# Editing a nanobody against an AraC-type DNA-binding domain

A surface that mixes acidic side chains, exposed hydrophobic groups and loop backbone poses an awkward chemical problem. A binder has to cover the greasy parts while replacing the hydrogen bonds that the polar parts would otherwise make with water. That was the problem at this site on an AraC-type DNA-binding domain-containing protein from Bacillota, and the binder was a nanobody (VHH).

Target sequence: MWDYFKPELTKRLSELSVDDSTSARVRSILTELLPSGEFTIDDVAKKLGYSKRTLQRKLSSENSTFQKQLNSTREVLALNYLQNTDMTTSDIAYLLGYQEFNSFLRAFSIWKGMSISEYREKMNK

Starting nanobody: EVQLVESGGGLVQTGDSLRLSCAASGSLSGAYWAAWFRQAPGKQRELVARVTRSGSTQYADFAKVRFTISRDTAKQTVYLQMSSLRPEDTAVYYCAVVKGLLLYWGQGTQVTVSS

All structures and outcomes here came from computation, and none from experiment. Residues are numbered sequentially along each chain, without an antibody numbering scheme. A script chose the edits, and each variant was built on and compared with the incumbent, the best design up to that point.

## Leu103 to Val

The nanobody's Leu103, in CDR3, rested against target Asp91 and Tyr94. Scoring of the Val edit placed it far below the incumbent, still the starting design.

The variant had no reliable model of the complex, so its contacts could not be read. Valine is shorter and branches next to the backbone, and it may have failed to reach the Tyr94 ring.

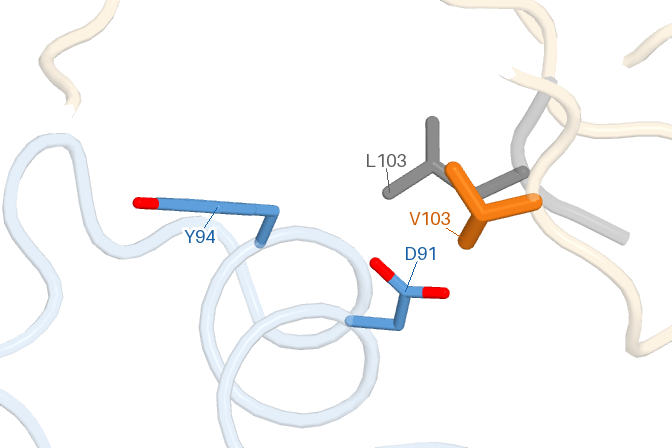
Leu103 to Val beside target Asp91 and Tyr94, with the old side chain gray, the new one orange and target residues blue. Only one of the repeated predictions is pictured each time, with dashes for its possible hydrogen bonds; the text goes by what most predictions agree on, which may be fewer bonds.

## Val98 to Ile

Val98, also in CDR3, lay against target Leu95. The Ile variant was predicted to bind much less strongly, and it was dropped.

Its placement on the target was uncertain. Isoleucine adds only one carbon and is still hydrophobic, so a shortage of room is a reasonable guess.

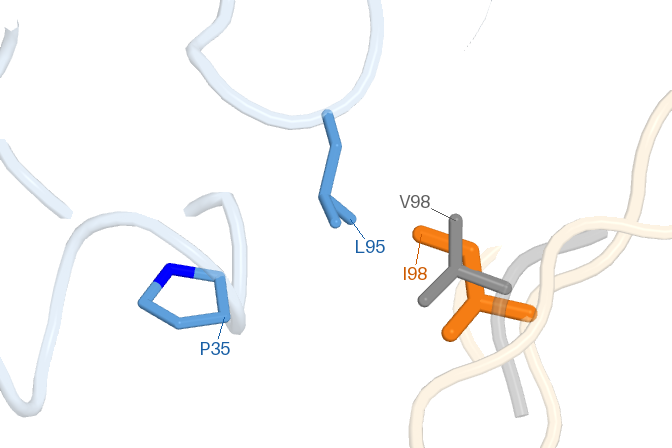
Val98 to Ile, laid onto the earlier design's pose, with target Pro35 and Leu95.

## Tyr32 to Trp and Leu101 to Tyr

Tyr32 in CDR1 covered target Pro35 and Ser36, and Leu101 in CDR3 also touched Pro35. Together, these edits were expected to weaken the complex, so the incumbent stayed.

No trustworthy pose emerged. Both edits enlarged side chains near the same proline and might have crowded it, but neither could be blamed individually.

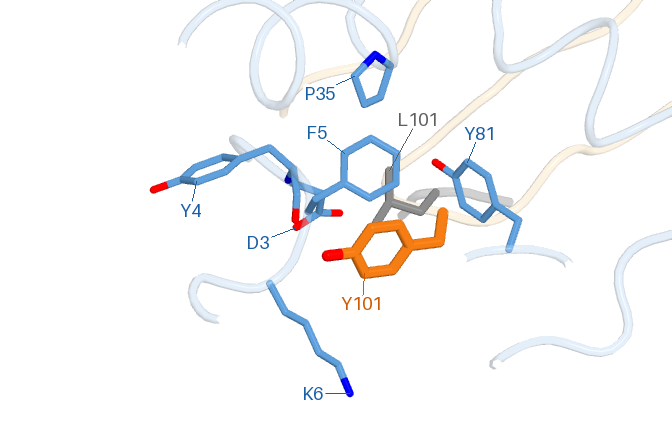
Leu101 to Tyr, laid onto the earlier design's pose, near target Phe5, Pro35 and Tyr81.

## Gly30 to Glu, Tyr32 to Asn and Gln58 to Leu

In CDR1, Gly30 had no consistent target contact, while Tyr32 lay over Pro35 and Ser36. Gln58 in CDR2 only grazed target Gln99. Scoring put this variant above the incumbent, and all three edits were carried forward.

Glu30 still had no stable partner, Leu58 still grazed Gln99, and Asn32 only brushed Pro35 and Ser36. Elsewhere, the nanobody's Arg50 gained a hydrogen bond to the backbone of target Gly37. Removing the tyrosine ring may have let that target loop settle closer, although the credit belonged to the edits as a group.

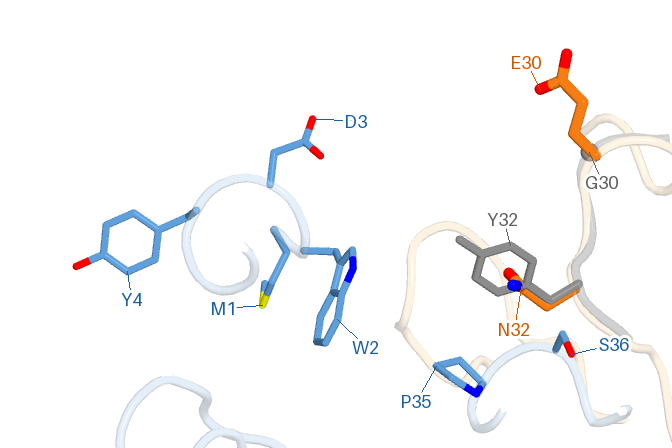
Tyr32 to Asn and Gly30 to Glu, with target Met1 through Tyr4, Pro35 and Ser36.

## Val98 to Met

Val98 still touched target Leu95 in the new incumbent. The Met variant was predicted to bind far more weakly and was discarded.

Once again the binding geometry could not be modelled with confidence. Methionine is flexible and unbranched, so its failure alongside isoleucine suggested that extra volume mattered more than shape.

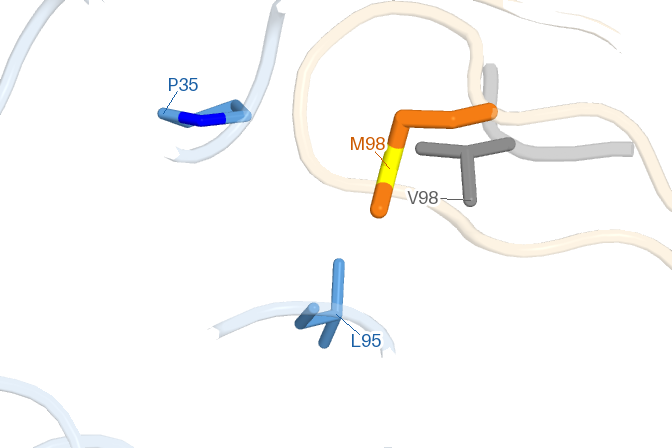
Val98 to Met, with target Pro35 and Leu95.

## Leu102 to Arg

Leu102 sat in CDR3 without any persistent contact with the target. The Arg edit was expected to strengthen the complex, and it was kept.

Arg102 made no persistent contact either, so the contacts did not explain the gain. A positive charge might have suited an acidic site from a distance, but that is speculation.

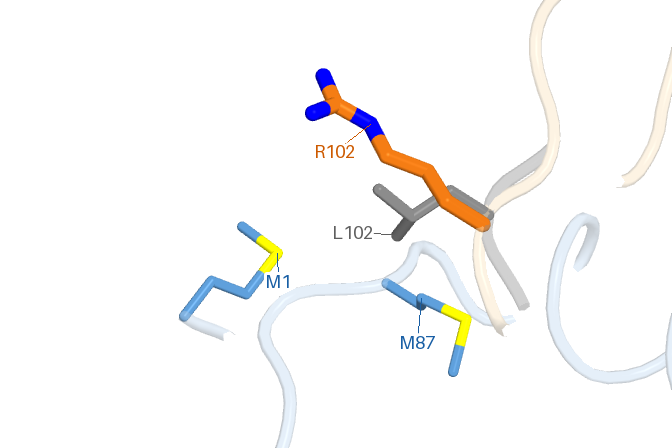
Leu102 to Arg, with target Met1 and Met87.

## Ala34 to Ser and Ser56 to Arg

Ala34 in CDR1 had no regular partner on the target, and Ser56 in CDR2 just reached Glu38. Scoring placed the pair above the incumbent, and both edits were adopted.

Ser34 stayed out of the interface. Arg56 lay along target Glu38 and formed salt bridges with both Glu38 and Asp43. Arginine's length and broad, positively charged head suit neighboring carboxylates that serine is too short to span. This was the likelier source of the gain, though it was never tested apart from Ser34.

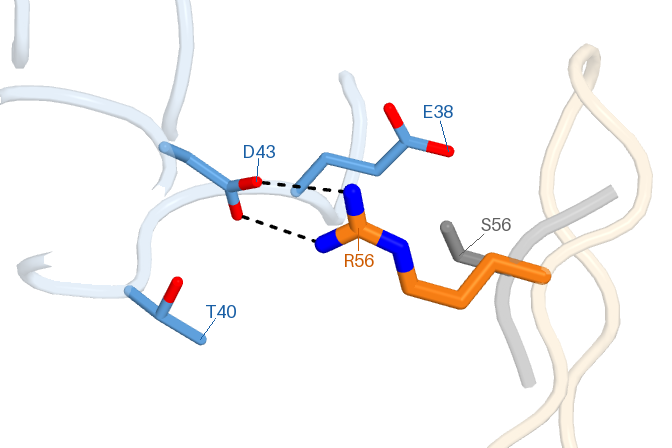
Ser56 to Arg, with target Glu38, Thr40 and Asp43.

## Gly100 to Asn

Gly100 in CDR3 made no lasting contact with the target. The Asn variant was predicted to bind about as strongly as the incumbent, which was retained.

Asn100 found no partner. The nanobody's Asn32, which by then hydrogen-bonded to the backbone of target Pro35, lost that bond with no evident net cost.

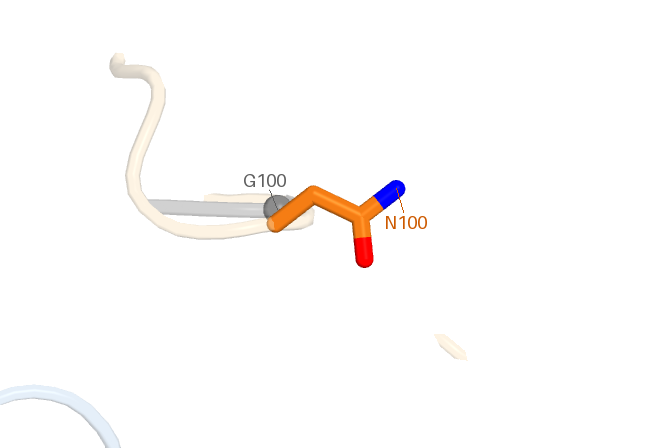
Gly100 to Asn, with no target residue close enough to be drawn.

## Thr52 to Phe

Thr52 in CDR2 nestled against target Gly37 and Glu38 and hydrogen-bonded to Glu38. The Phe edit was expected to weaken the complex greatly and was rejected.

Phe52 still touched both residues but could not make the hydrogen bond. The nanobody's Arg50 also lost its packing and hydrogen bond with Gly37. The ring had apparently removed one polar anchor and dislodged its neighbor.

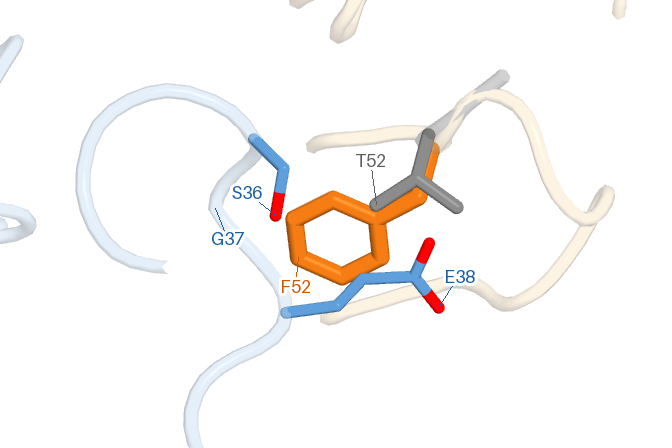
Thr52 to Phe, with target Ser36, Gly37 and Glu38.

## Leu103 to Pro

Leu103 still leaned on target Asp91 and Tyr94. Scoring placed the Pro edit below the incumbent, so leucine stayed.

Pro103 kept the Asp91 contact but lost Tyr94, which fitted the idea that a short side chain could not reach the ring. The contacts did not reveal why proline cost less than valine had in the starting design.

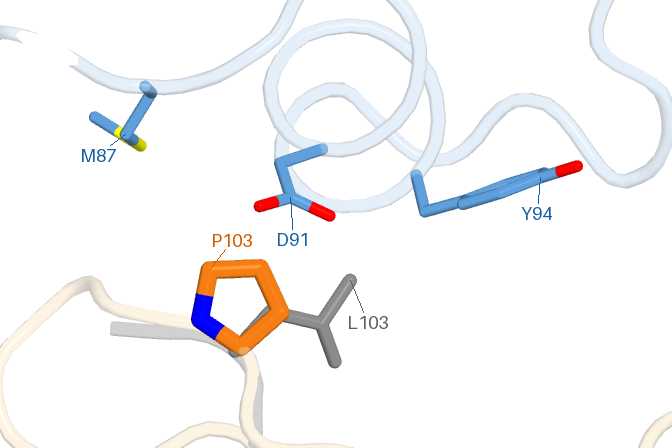
Leu103 to Pro, with target Met87, Asp91 and Tyr94.

## Arg50 to Met, Leu58 to His and Leu103 to Thr

In CDR2, Arg50 lay against target Gly37 and hydrogen-bonded to its backbone, while Leu58 skimmed Gln99. Leu103 contacted Asp91 and Tyr94. This variant's predicted binding was much weaker, and none of its edits was kept.

The model gave no dependable pose. Methionine cannot replace arginine as a side-chain hydrogen-bond donor, and threonine repeats valine's short, branched shape. Either could have hurt, and a contribution from His58 could not be excluded.

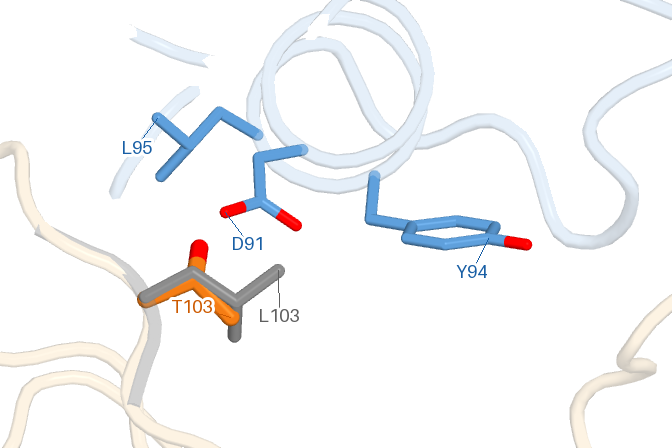
Leu103 to Thr, laid onto the earlier design's pose, with target Asp91, Tyr94 and Leu95.

## Thr52 to Asn

Thr52 touched target Gly37 and Glu38, with a hydrogen bond to the latter. The Asn edit was expected to leave a much weaker complex, and the incumbent stood.

Asn52 touched Glu38 but lost both the hydrogen bond and the Gly37 contact. Polarity alone was evidently insufficient. Since phenylalanine had lost the same bond, the position seemed to depend on where threonine held its hydroxyl.

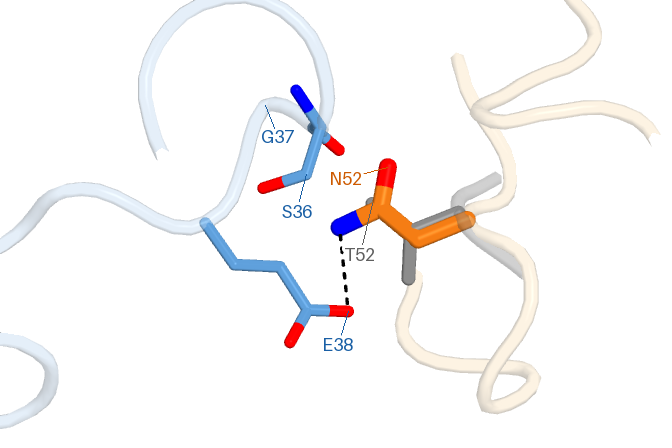
Thr52 to Asn, with target Ser36, Gly37 and Glu38.

## Trp33 to Tyr

Trp33 in CDR1 made only glancing contact with target Pro35, Ser36, Gly37 and Tyr94. Scoring put the Tyr edit below the incumbent, and it was set aside.

Tyr33 pressed against Gly37 and hydrogen-bonded to the backbone of Tyr94, so the new contacts did not account for the loss. The larger tryptophan may have filled space or supported neighboring loops better.

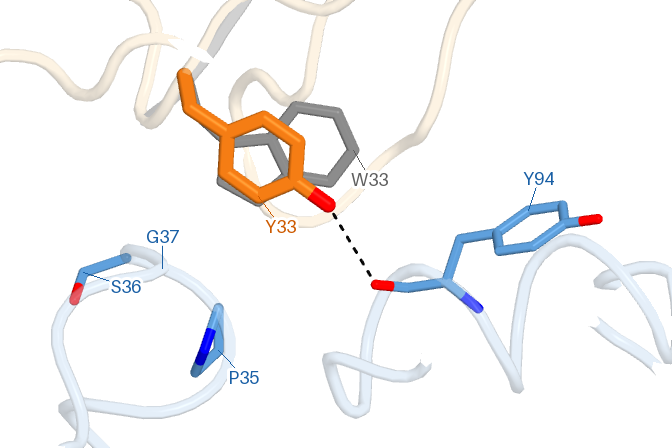
Trp33 to Tyr, with target Pro35, Ser36, Gly37 and Tyr94.

## Val98 to Ala

Val98 remained in contact with target Leu95. The Ala variant was predicted to bind more strongly, and it became the incumbent.

Ala98 hardly reached Leu95, but the nanobody's Trp33 rested against that leucine in this design. Taken with the isoleucine and methionine results, this suggested a cramped position where a smaller residue let its neighbors fit better.

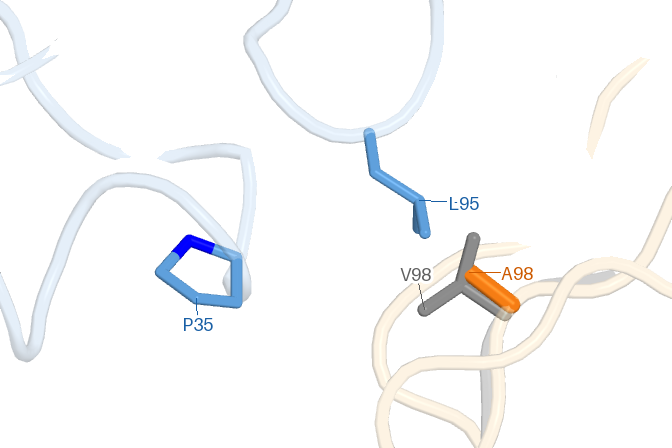
Val98 to Ala, with target Pro35 and Leu95.

## Leu101 to Tyr, Arg102 to Ile and Leu103 to Ile

In the incumbent's CDR3, Leu101 touched target Met1, Trp2 and Pro35, Arg102 brushed Leu95, and Leu103 lay against Asp91 and Tyr94. These edits together were expected to weaken the complex and were not retained.

Tyr101 kept Pro35 but traded Met1 and Trp2 for Tyr81 and Leu95. Ile102 had no stable contact, while Ile103 preserved leucine's contacts and added Leu95. The nanobody's Glu46 also stopped packing against target Glu100. Giving up the previously favorable Arg102 may have contributed, but the cause was not isolated.

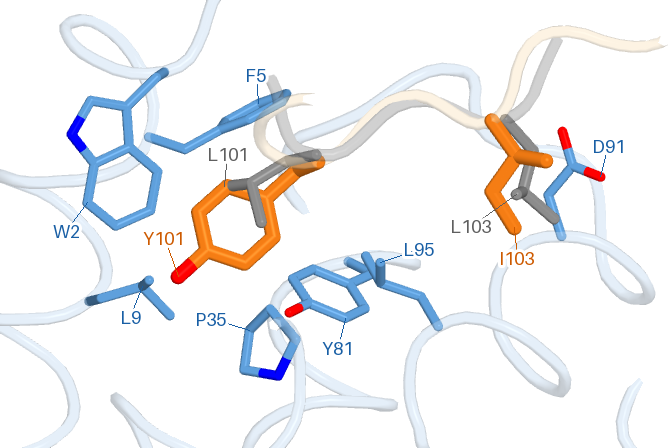
Leu101 to Tyr and Leu103 to Ile, with target Trp2, Pro35, Tyr81, Asp91 and Leu95.

## Leu101 to Gly

Leu101 sat against target Met1, Trp2 and Pro35. Scoring placed the Gly edit about level with the incumbent, which stayed in place.

Gly101 only skirted Met1, Trp2, Tyr81, Met87 and Leu95, and the packing between nanobody Glu46 and target Glu100 was again lost. Removing the whole side chain made little difference, which implied that Leu101 contributed less than its contacts suggested.

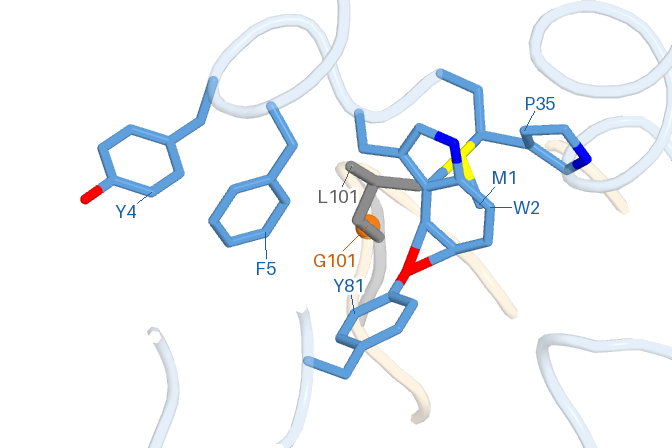
Leu101 to Gly, with target Met1, Trp2, Pro35 and Tyr81.

## Asn32 to Leu, Ser54 to Asp and Leu101 to His

Asn32 lay against target Pro35 and hydrogen-bonded to its backbone. Ser54 in CDR2 hydrogen-bonded to Glu38, and Leu101 touched Met1, Trp2 and Pro35. This variant was predicted to bind less strongly and was dropped.

Leu32 covered Pro35 and Ser36 without the hydrogen bond. Asp54 touched Glu38 and made a backbone hydrogen bond with it, but brought two negative charges close together. His101 touched Pro35 and Tyr81 and hydrogen-bonded to the latter. The nanobody's Trp33 gained contact with Ser36 and a bond to the Pro35 backbone, while Glu46 lost its packing against target Glu100. Charge repulsion at Glu38 could plausibly have outweighed the additions, though the edits were not separated.

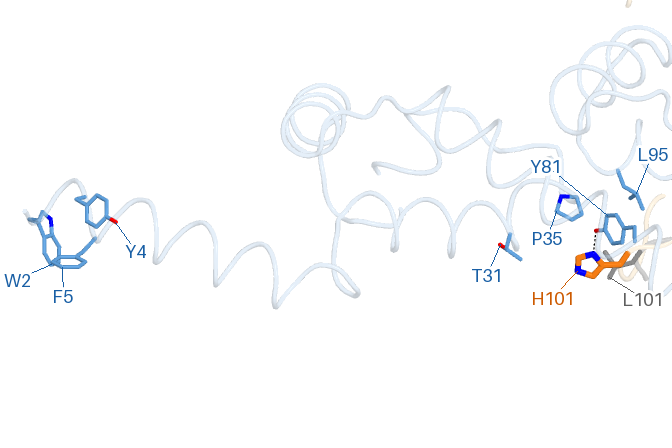
Leu101 to His, with target Trp2, Pro35, Tyr81 and Leu95.

## The overall best design

The best design was the Val98 to Ala variant, which also carried Gly30 to Glu, Tyr32 to Asn, Ala34 to Ser, Ser56 to Arg, Gln58 to Leu and Leu102 to Arg. It was predicted to bind far better than the starting nanobody, with a confidently modelled interface.

Final sequence: EVQLVESGGGLVQTGDSLRLSCAASGSLSEANWSAWFRQAPGKQRELVARVTRSGRTLYADFAKVRFTISRDTAKQTVYLQMSSLRPEDTAVYYCAVAKGLRLYWGQGTQVTVSS

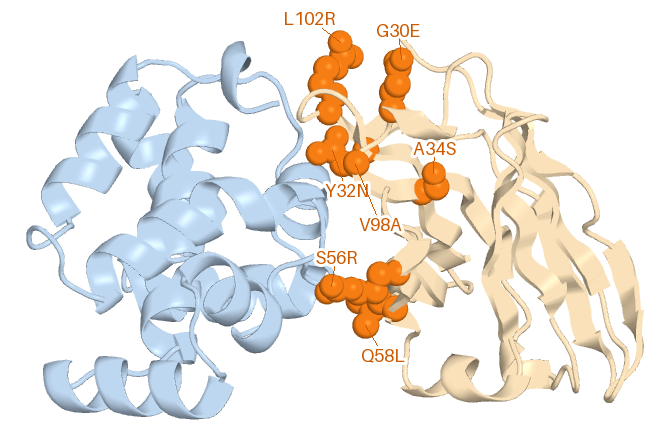
The whole final complex, with the target pale blue, the nanobody pale orange and side chains that differ from the start as orange spheres.

## What this target wants from a binder

Around the target's Gly37, Glu38 and Asp43, the predictions favored well-placed donors and positive charge. Nanobody Thr52 had the clearest support, since both replacements were very costly. Arg50 bonded to the Gly37 backbone, Ser54 to Glu38, and Arg56 bridged the two acids, while nearby Asn32 bonded to the Pro35 backbone.

At the target's Asp91, Tyr94 and Leu95, they favored a hydrophobic residue with leucine's reach at nanobody position 103, tryptophan at 33 and a small residue at 98. Arg102 was favored for unclear reasons, while positions 100 and 101 each tolerated a substitution.

The framework also carried part of the modelled interface, although these residues were never edited. Nanobody Phe37, Arg45 and Trp105 met target Tyr94, Trp105 also hydrogen-bonded to Asp91, Leu47 paired backbones with Gln99, and Gln44 touched Asn102.

The predictions argued against enlarging position 98, shortening 103 or replacing the hydroxyl at 52. More tentatively, they disfavored an acid facing Glu38 and extra bulk around Pro35.